Student: How does a nanobody grip a largely helical site where hydrophobic side chains lie among arginines, a lysine and acidic groups? The target is a DUF1330 domain-containing protein from Pseudomonadota.

Target: MTQFIDPDREAFTAFKNLPRDVPVEMLNLLRLNESAAYEDGRVATGAEAYKAYGKASELIFKRVGGSIIWSGNPKLMLIGPADEFWDVAFIARYPTAGAFLEMVTDPDYQAIVYHRQAAVRTSRLIRMEAKDAGQGFG

Starting nanobody: EVQLVESGGGLVQPGRSLTLSCAASGSSILASEMGWYRQAPGKQRELVAAIAFWMKFYADSVKGRFTISRDNAKNSIYLQMNSLRPEDTALYYCARESIGRPEELYWGQGTQVTVSS

In silico complex, binder last:
């Protein structure tokens, strides 16, 4: 199974080349490891590691103006590949794409991102432009 | 003023190893994407490896043989090149691009790596 934990070079470059001073909504889907893959051998579940990541990153996320604008508990893949499922789903809003980049380059963030690396089996992170709700499907 | 100084190039036999270093002046490279590029005679400059915060990227041709790393205290990046092959022969450049600002791309002068019997 292919692991999508961090962006590849092409995707990261494309993100940087899109407008940086516009609001973005980052759609997160994550599948967690049953056992966290800490390099130091620390024993934890993926869920415990992801919780540690959330706690450690919260102040940094707020410092760049981030907010969680939607959260859901995935329960069923009604349409999708037979072996695909997600454990965590949420949308994080940043006031600008540059704010997201400020977060990931922050030394405090970089010091604690290893919790995410240990927690995540695979993920999707989709940069979205907000639009008005209630326009029907699409 | 941003300057990048590469070192560690040389002539080595196939199968041997080299470590390249790139020291950056000025502000911390934590806010930058740092990379190693190479250019062989008659070819276009190509990415070899890059590091942005904790993320590392590698060209397929070097994956598993080369490792990029960063030393924040020395404001430097490194390229550990193992199992060198003649096709790795090139002029290797360090590059720096700010992640959080408009694209500002800086290049070093390059260090020559020659892999030959």
């Amino acid at each position: 199974m292919t692991q999508f934990i961090d962006p590849d070079r092409e995707a990261f470059t494309a993100f940087k080349n899109l407008p940086r001073d516009v609001p973005v909504e980052m759609l997160n889907l994550l599948r967690l490891n049953e056992s966290a893959a800490y390099e130091d051998g620390r024993v934890a579940t993926g869920a415990e590691a992801y919780k540690a990541y959330g706690k450690a990153s919260e102040l940094i996320f707020k410092r760049v103006g981030g907010s969680i604008i939607w959260s859901g508990n995935p329960k069923l893949m009604l349409i999708g590949p037979a072996d695909e499922f997600w454990d965590v789903a949420f949308i994080a809003r940043y006031p600008t794409a540059g704010a997201f980049l400020e977060m990931v380059t922050d030394p405090d963030y970089q010091a604690i991102v290893y919790h995410r690396q240990a927690a995540v089996r695979t993920s999707r992170l989709i940069r979205m432009e907000a639009k008005d709700a209630g326009q029907g499907f699409g | 003023e941003v300057q990048l100084v590469e070192s560690g190039g040389g002539l080595v036999q196939p199968g041997r190893s080299l470590t390249l270093s790139c020291a950056a002046s000025g502000s911390s490279i934590l806010a930058s994407e740092m990379g190693w590029y190479r250019q062989a005679p008659g070819k276009q400059r190509e990415l070899v490896a890059a590091i942005a915060f904790w993320m590392k990227f590698y060209a397929d041709s070097v994956k598993g043989r080369f490792t990029i790393s960063r030393d924040n205290a020395k404001n430097s990046i490194y390229l550990q090149m193992n199992s060198l092959r003649p096709e790795d022969t090139a002029l290797y450049y360090c590059a720096r691009e700010s992640i959080g600002r408009p694209e500002e791309l800086y290049w070093g002068q390059g260090t020559q790596v020659t892999v030959s019997s």

Tutor: It has to match both shape and charge. The structures and binding effects here, however plausible, are computed rather than measured. Numbering is sequential along each chain, and each mutation goes into the template, the best nanobody so far.

Student: What about phenylalanine in place of Leu30, which in CDR1 rests against the target's Pro107?

Tutor: That design comes out behind in the prediction. It has no reliable pose, so contacts cannot explain why.

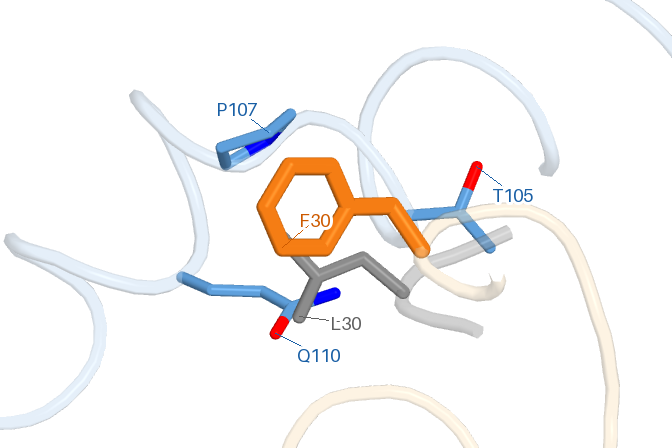
Phenylalanine in place of Leu30, with the old side chain gray, the new one orange, and target Thr105, Pro107 and Gln110 blue. In every panel, a dashed line is a polar contact in that particular model; a bond that most other predictions lack is treated as absent in the text.

Student: And aspartate in place of Ala50 in CDR2, with tryptophan in place of Ser98 in CDR3? The alanine grazes target Arg9; the serine has no steady contact.

Tutor: The prediction is about level, so the template stays. Aspartate forms a salt bridge with Arg9 and tryptophan finds no steady partner, while binder Glu103 loses its bridge to target Arg20. Gain and loss may cancel.

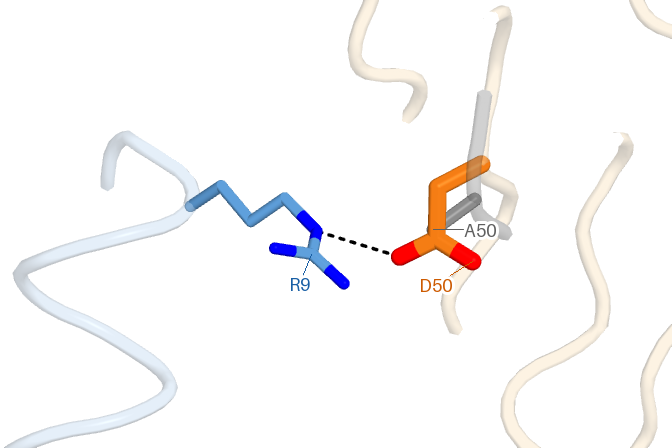
Aspartate in place of Ala50, beside target Arg9.

Student: What of glutamine in place of Phe53, a CDR2 residue lying against target Phe12, Val104, Thr105 and Gln110?

Tutor: It is expected to be a far weaker binder. No dependable pose emerges, but a polar amide probably suits this largely hydrophobic patch poorly.

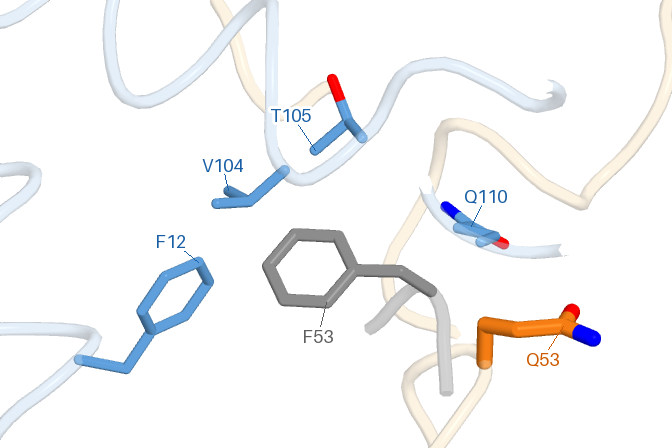
Glutamine in place of Phe53, with target Phe12, Val104, Thr105 and Gln110.

Student: Take phenylalanine in place of Trp54, plus lysine in place of Arg101. The CDR2 tryptophan hydrogen-bonds to target Asp6 and touches Val104, Tyr109, Val113 and Gln117; the CDR3 arginine brushes target Arg20.

Tutor: The pair falls behind in the prediction, with its placement uncertain. Phenylalanine lacks the indole's breadth and hydrogen-bond donor, which may matter, though either mutation could be responsible.

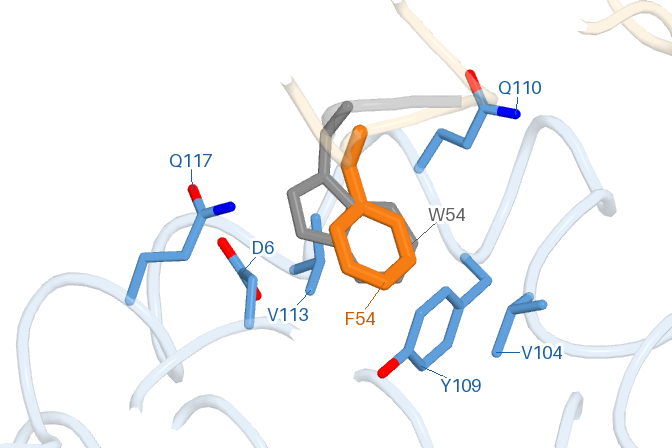
Phenylalanine in place of Trp54, among target residues including Asp6, Tyr109 and Val113.

Student: How about tyrosine in place of Glu97, which only just reaches target Lys16 from CDR3?

Tutor: Weaker binding is expected. There is no trustworthy pose, but removing a negative charge near lysine is a plausible cost.

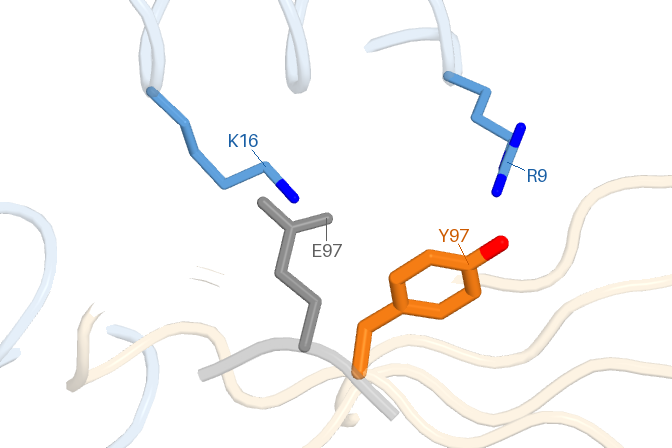
Tyrosine in place of Glu97, with target Arg9 and Lys16.

Student: And leucine in place of Gly100, where CDR3 skims target Arg20?

Tutor: This comes out ahead in the prediction and becomes the template. Leucine settles against target Leu101 and Glu102. The added packing seems to outweigh losing the salt bridge from binder Glu103 to Arg20.

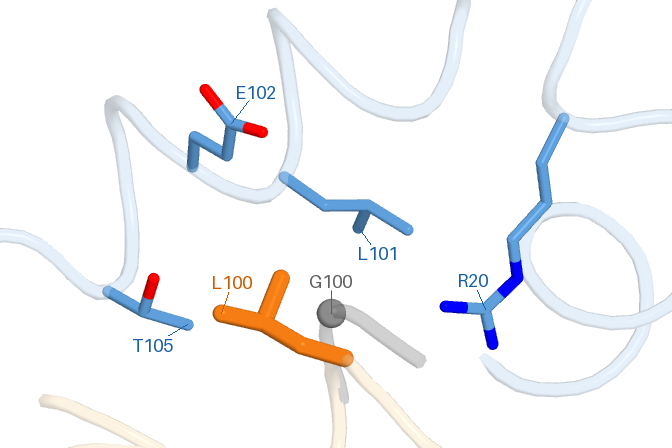
Leucine in place of Gly100, with target Arg20, Leu101, Glu102 and Thr105.

Student: What about isoleucine in place of Leu30, with histidine in place of Leu105? Leu30 now touches target Pro107 and Gln110, with a backbone hydrogen bond to the latter. Leu105, in CDR3, makes no lasting contact.

Tutor: The design is expected to be a stronger binder, and both mutations carry forward. Isoleucine keeps the same partners and histidine gains none, so the contacts neither explain the improvement nor assign the credit.

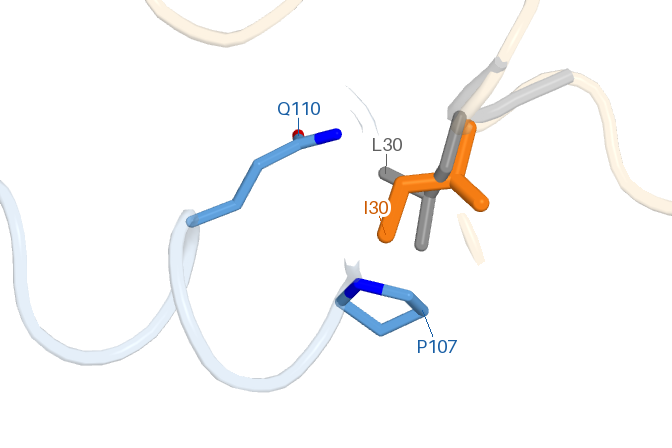
Isoleucine in place of Leu30, beside target Pro107 and Gln110.

Student: Suppose we put arginine in place of Ala50, which scarcely meets target Arg9?

Tutor: In the prediction, it comes out behind. The new arginine presses against Arg9, and the like charges probably repel. Binder Tyr37 loses its hydrogen bond to Arg9, and binder Glu97 loses a salt bridge that it makes to target Lys16 in the template.

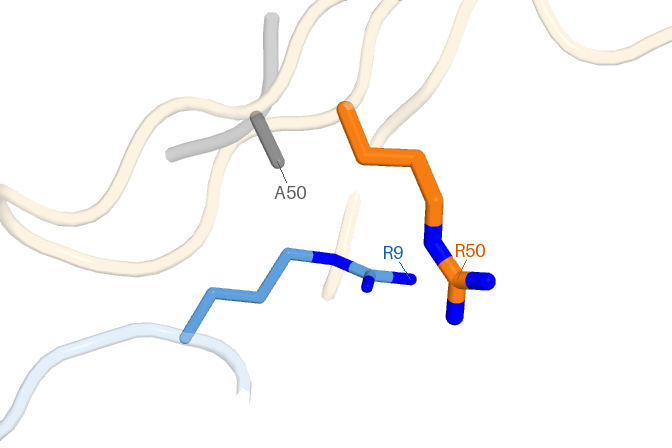
Arginine in place of Ala50, beside target Arg9.

Student: What about glycine in place of both Ile99 and Pro102 in CDR3? The isoleucine touches target Thr105 and makes a backbone hydrogen bond to target Arg20, on which the proline leans.

Tutor: This lands far behind in the prediction. Neither glycine holds a contact, and losses spread, including the salt bridge from binder Glu33 to target Lys16. Two glycines may loosen the loop as well as remove packing, but their effects cannot be separated.

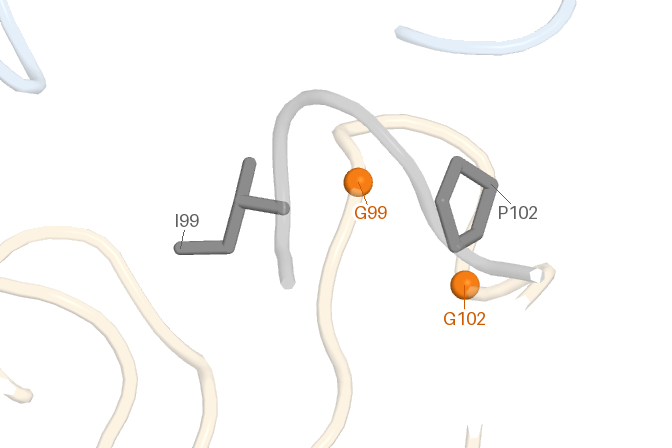
Glycine in place of Ile99 and Pro102, with the old binder overlaid on the new pose and no target residue near enough to draw.

Student: And glutamine in place of Leu100, which sits against target Leu101 and Glu102?

Tutor: A weaker binder is expected. Glutamine keeps both neighbours and has a backbone hydrogen bond to target Arg20, but binder Met55 loses touch with target Phe12. Leucine is probably easier to bury here than an amide.

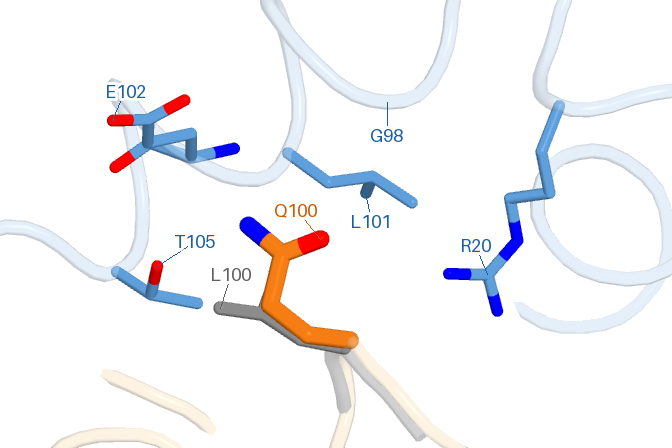
Glutamine in place of Leu100, near target residues including Arg20, Leu101 and Glu102.

Student: How does threonine in place of Glu33 fare? That CDR1 glutamate forms salt bridges with target Arg9 and Lys16.

Tutor: It comes out behind the template in the prediction. Short, neutral threonine hardly reaches Lys16, so the missing charge pairs are the likely cause.

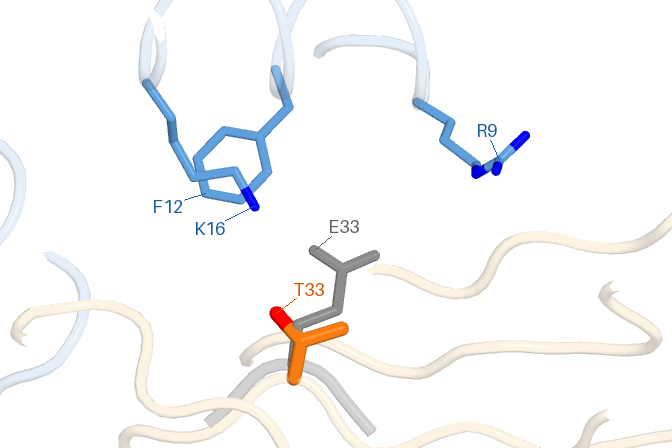
Threonine in place of Glu33, with target Arg9, Phe12 and Lys16.

Student: What about tyrosine in place of Trp54? The tryptophan now hydrogen-bonds to target Asp6 and contacts Val104, Tyr109, Gln110, Val113 and Gln117.

Tutor: Binding is predicted to weaken. Tyrosine touches Asp6, Val113 and Gln117 but loses the hydrogen bond and the other contacts. A single ring seems too small to span this surface.

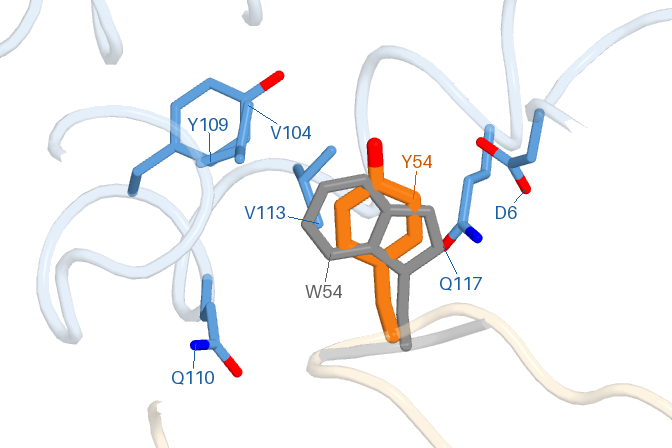
Tyrosine in place of Trp54, among target residues including Asp6, Val113 and Gln117.

Student: And leucine in place of Phe53, whose ring meets target Phe12, Val104, Thr105 and Gln110?

Tutor: The prediction puts it far ahead, making it the template. Leucine keeps all those contacts except Phe12, which binder Ile99 now reaches, while binder Leu100 gains target Thr105. A smaller side chain that is still hydrophobic may let CDR3 seat more closely.

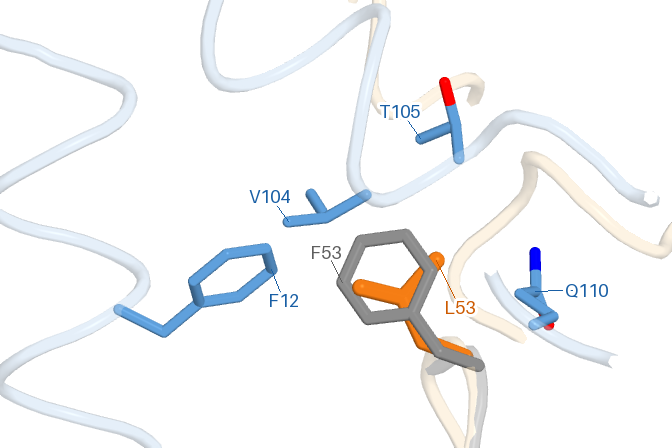
Leucine in place of Phe53, with target Phe12, Val104, Thr105 and Gln110.

Student: What of tyrosine in place of Leu53, now nestled against target Val104, Thr105 and Gln110?

Tutor: That is expected to be a much weaker binder. Tyrosine reaches target Phe12 but gives up Val104. Binder Arg70 gains a hydrogen bond to Gln110, while binder Ala31 parts from Thr105. The bulkier, more polar ring probably disturbs the close fit.

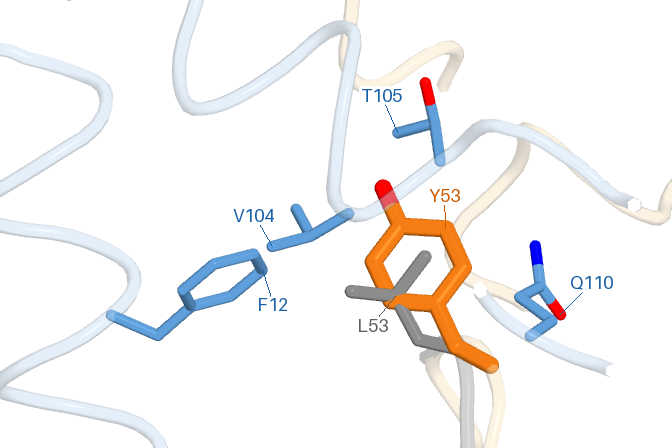
Tyrosine in place of Leu53, with target Phe12, Val104, Thr105 and Gln110.

Student: How about valine in place of Ile99, with proline in place of Arg101? The isoleucine touches target Phe12 and Thr105 and has its backbone bond to Arg20; the arginine has no stable partner.

Tutor: Together they come out behind in the prediction. Valine retains Thr105 and the bond but misses Phe12. The new proline grazes Arg20, while binder Leu100 and Pro102 lose their hold on it. Shorter reach, an altered loop shape or both could be responsible.

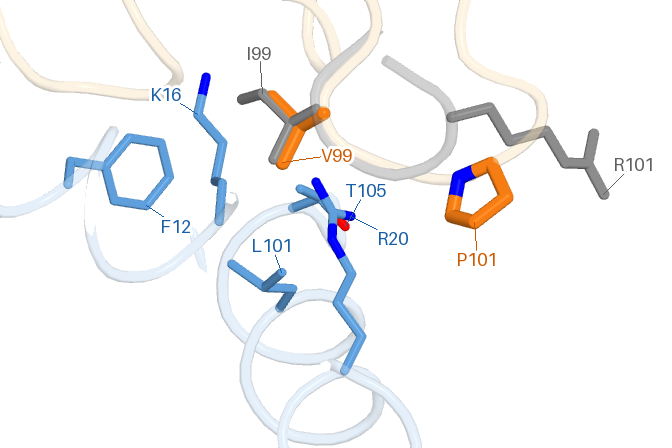
Valine in place of Ile99 and proline in place of Arg101, near target residues including Phe12, Arg20 and Thr105.

Student: Which design is best overall?

Tutor: The one carrying Ile30, Leu53, Leu100 and His105, which has a confidently modelled interface and is expected to be a far stronger binder than the start.

Its sequence: EVQLVESGGGLVQPGRSLTLSCAASGSSIIASEMGWYRQAPGKQRELVAAIALWMKFYADSVKGRFTISRDNAKNSIYLQMNSLRPEDTALYYCARESILRPEEHYWGQGTQVTVSS

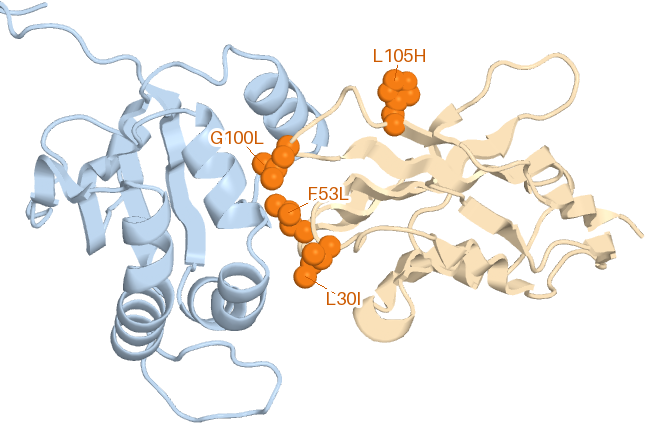
The final complex, with the target pale blue, the binder pale orange and side chains that differ from the start as orange spheres.

Student: So what does this target want from a binder?

Tutor: The predictions favor hydrophobic side chains of particular sizes: leucine at 53 against target Val104 and Thr105, tryptophan at 54 stretching from target Asp6 to Tyr109, and leucine at 100 on target Leu101. Binder Ile99 and Pro102 hold CDR3 against target Arg20, and an aliphatic residue at 30 covers target Pro107. They also favor glutamates at 33 and 97, facing the target's basic patch of Arg9 and Lys16.

They disfavor aromatic or polar residues at 53, single rings at 54, phenylalanine at 30, glutamine at 100, positive charge at 50, and paired glycines at 99 and 102.